Designing an antibody Fv against a cyanobacterial ATPase

Target ATPase sequence: MLTLEEGLAIVEQILPQGCLNKAQKIIFRSSWGGQSYHEIARAFDYDYGYIKDTGSKLWQLLTEILGEKVTKLNFKGVLQRYVKLKTGNEGFLAS

Starting Fv, numbered sequentially along each chain (H: heavy, L: light; target residues unprefixed): VH: QVQLQQSGTELVMPGASVKMSCKASGYTITDYVTHWVKQRPGQGLEWIGSIFLSWGIISHNEKFKGKATLTVDESSSTAYMQLSSLTSEDSAVYFCSRSLNFSGGFEYWGQGTSVTVSS VL: DIVLTQSPAILSVSPGERVSFSCRASQNVKRFLHWYQQRTNESPRLIIKYTSTLESGIPSRFSGSGSGTDFTLSINSVESEDIADYYCQQDYKLPFTFGGGTKLELK

Predicted complex (target, then binder):
């Protein structure tokens, strides 16, 4: 199974900029754990509107790069399919 | 300036093995996927396999499983492919190439290594 | 395996003409379809990635379109330096595969 750290590493390798910013990492990690935008904003003392907008843009960016629709609800599944289809593995053993 | 420099032409006997090299410069070889591609004269391109050492991934085209062995020596920044049990069907030019990840195309290519298996 | 069928095998055109290369996939590859140029005695060169994204350093006369199973590479005004073999390639799933190629030549 793909881990959070493997998923994050994949995303940062495929991004044109080479890494996620702080808010994007928080959204990615927290969404991996099933937290809502409201929960994320509250836990990290961010404006809800900012978190929701930043998250939406993150998924839209991944949609363009991965070539299929990515959402807050499906991004784990999309990344798992990416790895399985392109490597034949369910996850990586980097660590 | 990213560069992939491949080893020279190989003339080999049927049944032998050959190990060719692909030296990477201008980047850290373990941070990228290295691919190997076969091209026979008058024929197209055929993907052999890929190696991504940082993630412990080696993938083969099933046709080349057991034929091709892929390795990377991080200290010399060199990828290797060994072909075993050579036949005339293995006579080809072999390219190494690099991609950032497992999709998005092969963005850098070596110059190719020509292998000729004598009759 | 996903088979990529390129047509025609040879395109003969005059300088300045528009040319189109066809690539058809046996399965839906979404946008994971890329194009390469290979001049005589050279390595392949990535020109288009993800169906339509022009690789850095490639002239704007090159473009790509399509989706799913039907893909097109176009050169809107052929120049002599464009004489080469052109290949499509999918990396949607293993094994990664290439089309058989289309040779571009000038009349």

All structures and outcomes here came from prediction, not measurement.

1. Predicted affinity for the L:aspartate 91 to asparagine mutant went down against the parent sequence, the best design so far. L:Asp91 had hydrogen-bonded to Lys86 through its backbone, and the mutant could not be placed reliably. Asparagine has the same backbone, so perhaps the negative charge near that lysine mattered.

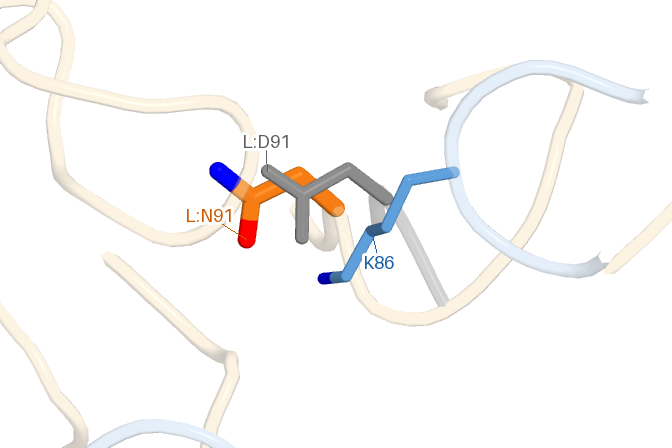
L:Aspartate 91 to asparagine beside Lys86, with the old side chain gray, the new one orange and the target blue. These views use one predicted model apiece and draw its polar contacts as dashes; the text follows the consensus of the predictions, so the two can differ.

2. In terms of binding, L:phenylalanine 96 to serine presumably made the binder inferior to the parent sequence. The ring had rested against Lys86, and the mutant had no dependable pose. Serine was probably too small and polar to cover the lysine's hydrocarbon stem.

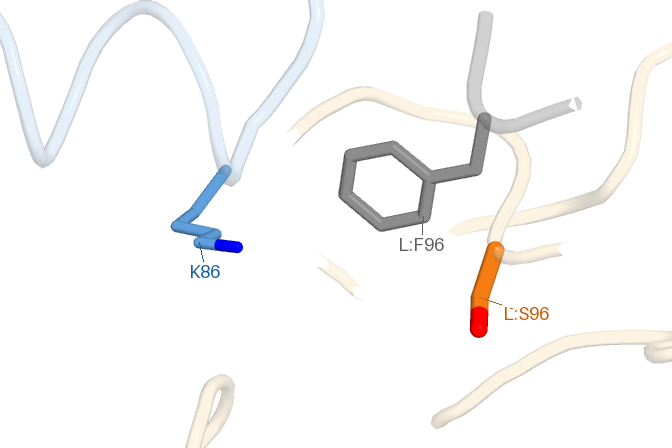
L:Phenylalanine 96 to serine near Lys86.

3. Our calculations indicated that H:serine 103 to tyrosine strongly disfavored complex formation. The serine had sat against Lys86, whereas the mutant's placement was uncertain. A bulky ring may not have fitted there.

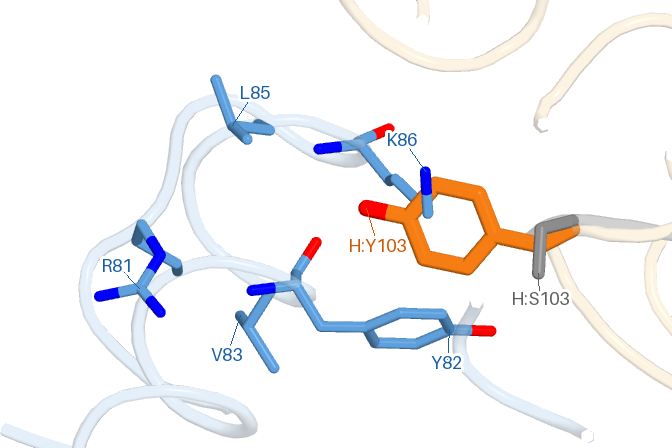
H:Serine 103 to tyrosine, laid onto the earlier pose, near Tyr82, Leu85 and Lys86.

4. Seemingly, the H:leucine 100 to histidine mutant had higher predicted affinity, and it became the parent sequence. Leucine had leaned on Gln13; histidine lay against Ile14 and hydrogen-bonded to the backbone of Ile14 and Leu15. Exposed backbone likely suited a polar ring better than a hydrocarbon.

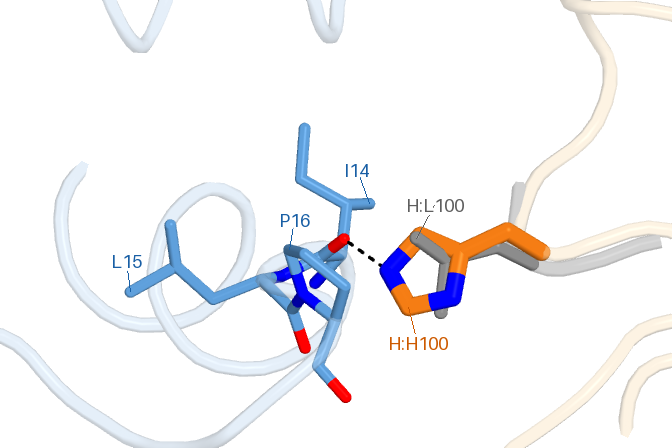
H:Leucine 100 to histidine near Ile14, Leu15 and Pro16, with the old binder laid onto the new pose.

5. The L:leucine 94 to isoleucine mutant's affinity probably rose above that of the parent sequence, and the edit was kept. Both residues made a backbone-to-backbone hydrogen bond with Leu85 and touched Lys86 and Thr87. Contacts elsewhere were both gained and lost, leaving no clear explanation.

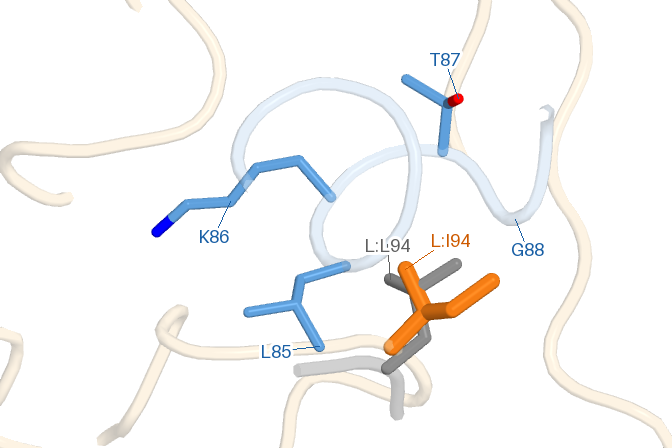
L:Leucine 94 to isoleucine beside Leu85, Lys86 and Thr87.

6. With H:tryptophan 55 to phenylalanine, H:histidine 100 to glutamate and L:isoleucine 94 to leucine introduced, predicted affinity fell sharply. H:Phe55 kept Ile10 and reached Glu6 but lost Gln13 and Phe92. H:Glu100 lost the histidine's contact with Pro16 and its side-chain bond to the Gln13 backbone, while L:Leu94 kept the same partners. No single edit could be blamed.

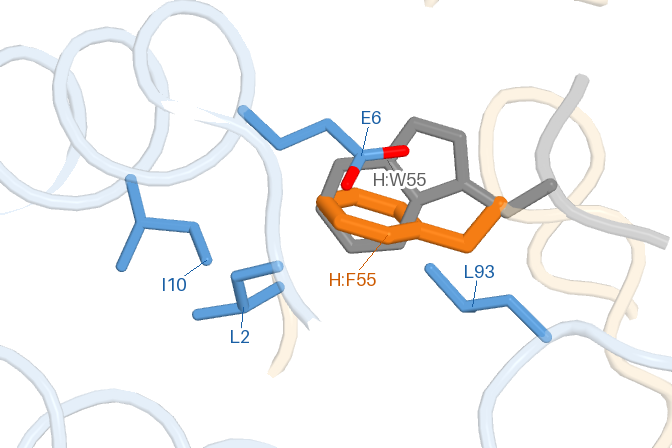
H:Tryptophan 55 to phenylalanine near Glu6 and Ile10, with the old binder laid onto the new pose.

7. Predicted affinity for the H:serine 103 to aspartate mutant went up, making it the parent sequence. Serine's hydrogen bond to Lys86 gave way to a salt bridge, and aspartate also touched Tyr82. A compact acid plausibly complemented the lysine without the crowding suspected for tyrosine.

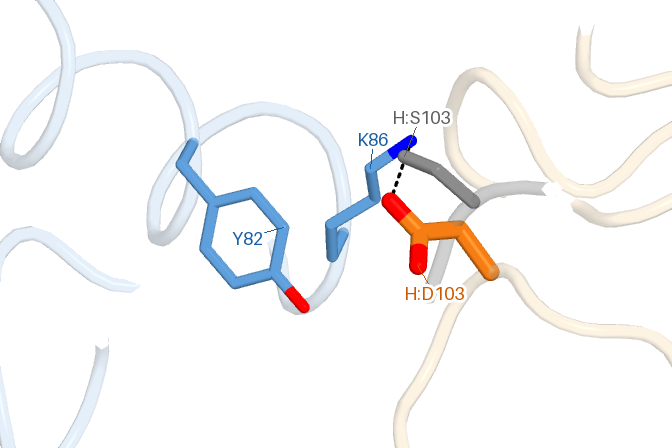
H:Serine 103 to aspartate beside Tyr82 and Lys86.

8. Together, H:glycine 56 to serine, H:isoleucine 58 to valine and L:phenylalanine 32 to leucine presumably made a weaker binder than the parent sequence. The heavy-chain positions had only marginal contact before or after. L:Phe32 had packed against Leu66, whereas leucine merely grazed Lys86. Losing the ring was a plausible cause, though it was not isolated.

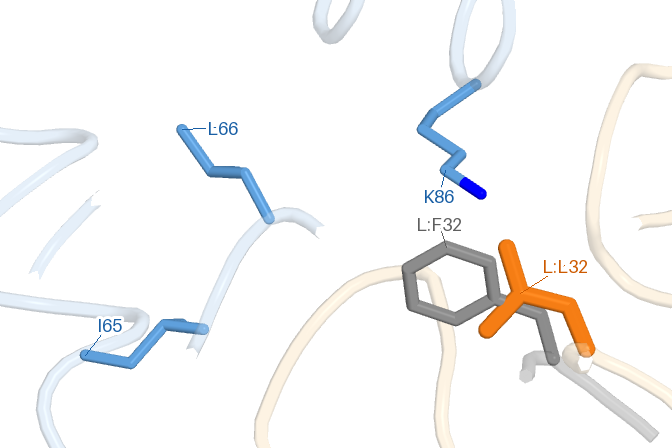
L:Phenylalanine 32 to leucine near Ile65, Leu66 and Lys86.

9. Our calculations indicated that H:phenylalanine 52 to threonine disfavored complex formation. The ring had lain against Gln13, but threonine made no lasting contact, probably being too short. H:Trp55 also lost its contact with Tyr82.

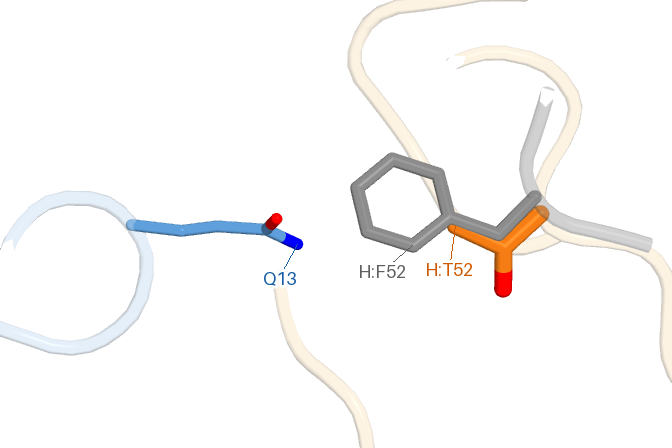
H:Phenylalanine 52 to threonine near Gln13.

10. The L:tyrosine 92 to tryptophan mutant's modelled affinity seemed about the same, so the parent sequence stood. Both residues packed against Leu85 and bonded to Lys86 through their backbone. The larger ring also reached Glu68, but L:Arg31 lost its packing on Ile65, perhaps offsetting any gain.

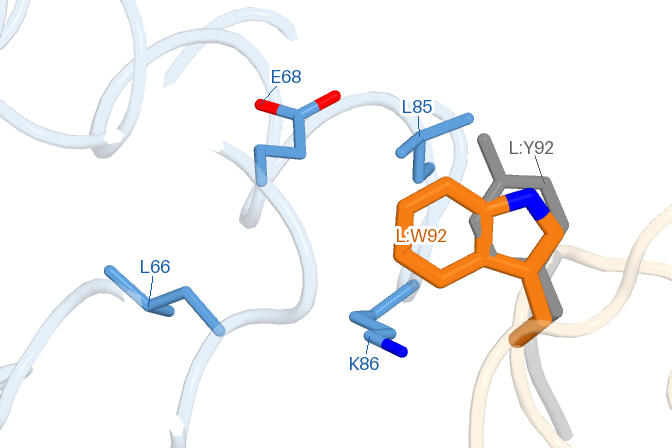
L:Tyrosine 92 to tryptophan near Glu68, Leu85 and Lys86.

11. With H:asparagine 101 to leucine, L:lysine 30 to arginine and L:tyrosine 92 to tryptophan, affinity probably rose above that of the parent sequence, and all were carried forward. The pose shifted, and H:Leu101 met Ala9 and Gln13 where asparagine had met Ile14. L:Lys30 had only brushed Gly67; arginine packed against Leu66 and Gly67 and hydrogen-bonded to the Leu66 backbone. L:Trp92 added contact with Leu66. Since tryptophan alone had been neutral, the gain likely required at least one of the other edits.

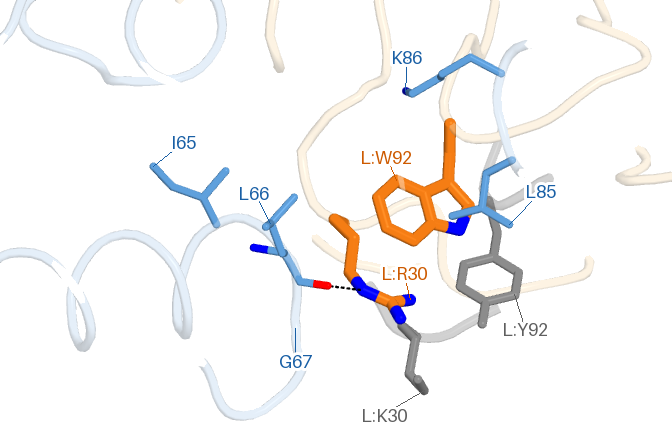
L:Tyrosine 92 to tryptophan and L:lysine 30 to arginine near Leu66, Gly67, Leu85 and Lys86.

12. With H:serine 59 to tyrosine, H:phenylalanine 102 to tyrosine and L:tryptophan 92 to phenylalanine introduced, computed affinity fell steeply. H:Ser59 had skimmed Lys86, Thr87 and Glu90, H:Phe102 had packed against Lys86 and Thr87, and L:Trp92 against Leu66 and Leu85. The mutant yielded no trustworthy pose. Crowding or lost packing was possible, but the edits could not be separated.

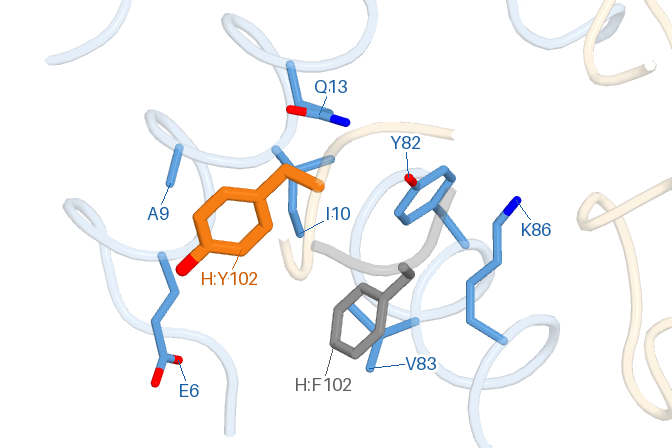
H:Phenylalanine 102 to tyrosine, laid onto the earlier pose, near Ile10, Gln13, Tyr82 and Lys86.

13. Predicted affinity for the H:serine 59 to glutamine mutant went far down. Like serine, glutamine only grazed Lys86 and Thr87, yet H:His100 lost its bond to Gln13 and H:Leu101 lost Ala9 and Gln13. A larger residue may have nudged the binder out of position, which would also fit the preceding mutant's tyrosine.

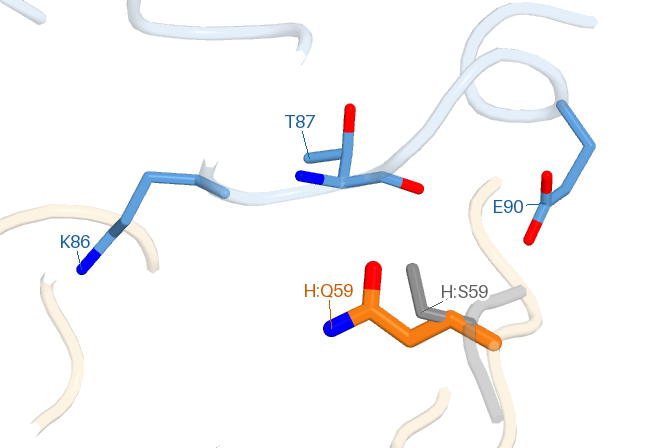
H:Serine 59 to glutamine near Lys86, Thr87 and Glu90.

14. As a binder, the L:tyrosine 50 to leucine mutant was presumably inferior to the parent sequence. Tyrosine had hydrogen-bonded to Gln13; leucine, shorter and lacking a hydroxyl, made no steady contact. H:His100 and H:Leu101 also left Gln13, suggesting that the tyrosine had helped organize this patch.

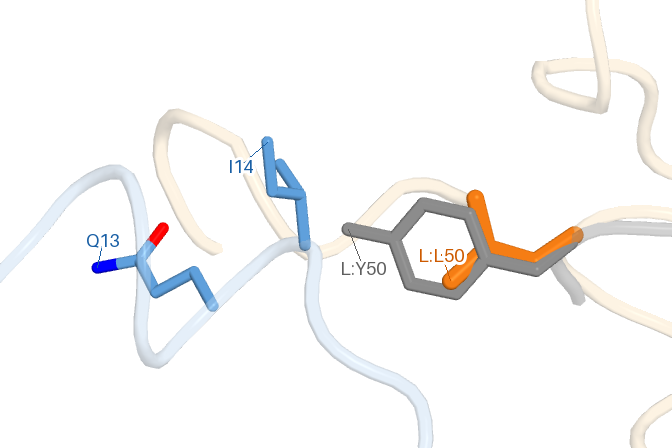
L:Tyrosine 50 to leucine near Gln13 and Ile14.

15. Our calculations indicated that L:phenylalanine 32 to glutamine strongly disfavored complex formation. The ring had packed against Ile14 and Ile65, whereas glutamine only brushed Ile14, Tyr82 and Lys86, and L:Trp92 lost Leu66. This hydrophobic patch apparently favored a broad nonpolar ring, consistent with the earlier leucine-containing mutant.

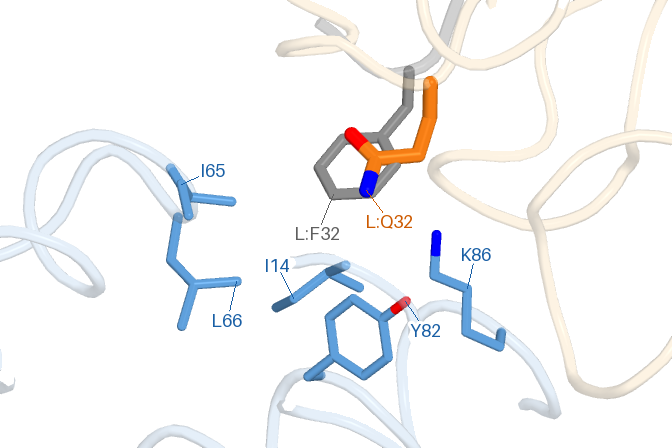
L:Phenylalanine 32 to glutamine near Ile14, Ile65 and Leu66.

The best design was mutant 11, predicted to bind far better than the start. It carried H:His100, H:Leu101, H:Asp103, L:Arg30, L:Trp92 and L:Ile94.

Final sequence: VH: QVQLQQSGTELVMPGASVKMSCKASGYTITDYVTHWVKQRPGQGLEWIGSIFLSWGIISHNEKFKGKATLTVDESSSTAYMQLSSLTSEDSAVYFCSRSHLFDGGFEYWGQGTSVTVSS VL: DIVLTQSPAILSVSPGERVSFSCRASQNVRRFLHWYQQRTNESPRLIIKYTSTLESGIPSRFSGSGSGTDFTLSINSVESEDIADYYCQQDWKIPFTFGGGTKLELK

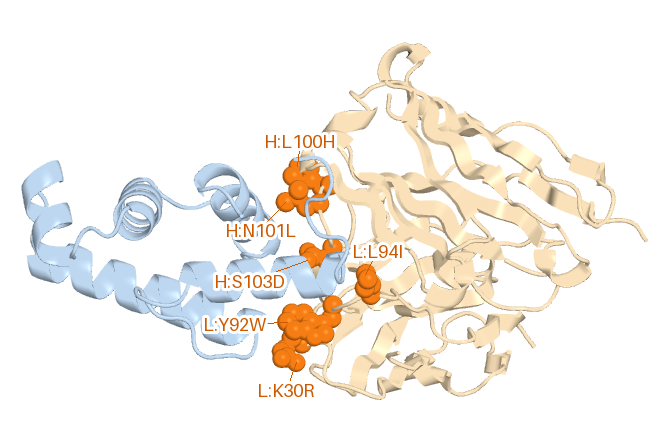
The final complex, with the target pale blue, the binder pale orange and side chains differing from the start as orange spheres.

Overall, the predictions favored surrounding the target's Leu85, Lys86 and Thr87 with compact acids at H:103 and L:91, aromatic rings at H:102, L:92 and L:96, and isoleucine at L:94. Around Gln13 they favored the hydrogen-bonding rings H:His100 and L:Tyr50, and against Ile14 and Ile65 the nonpolar L:Phe32. H:Trp55 covered Ile10, while H:Leu101 and L:Arg30 were supported only in combination. The predictions argued against enlarging H:Ser59, placing a bulky ring at H:103, removing the charge at L:91, or trading the rings at H:52, L:32, L:50 and L:96 for smaller side chains.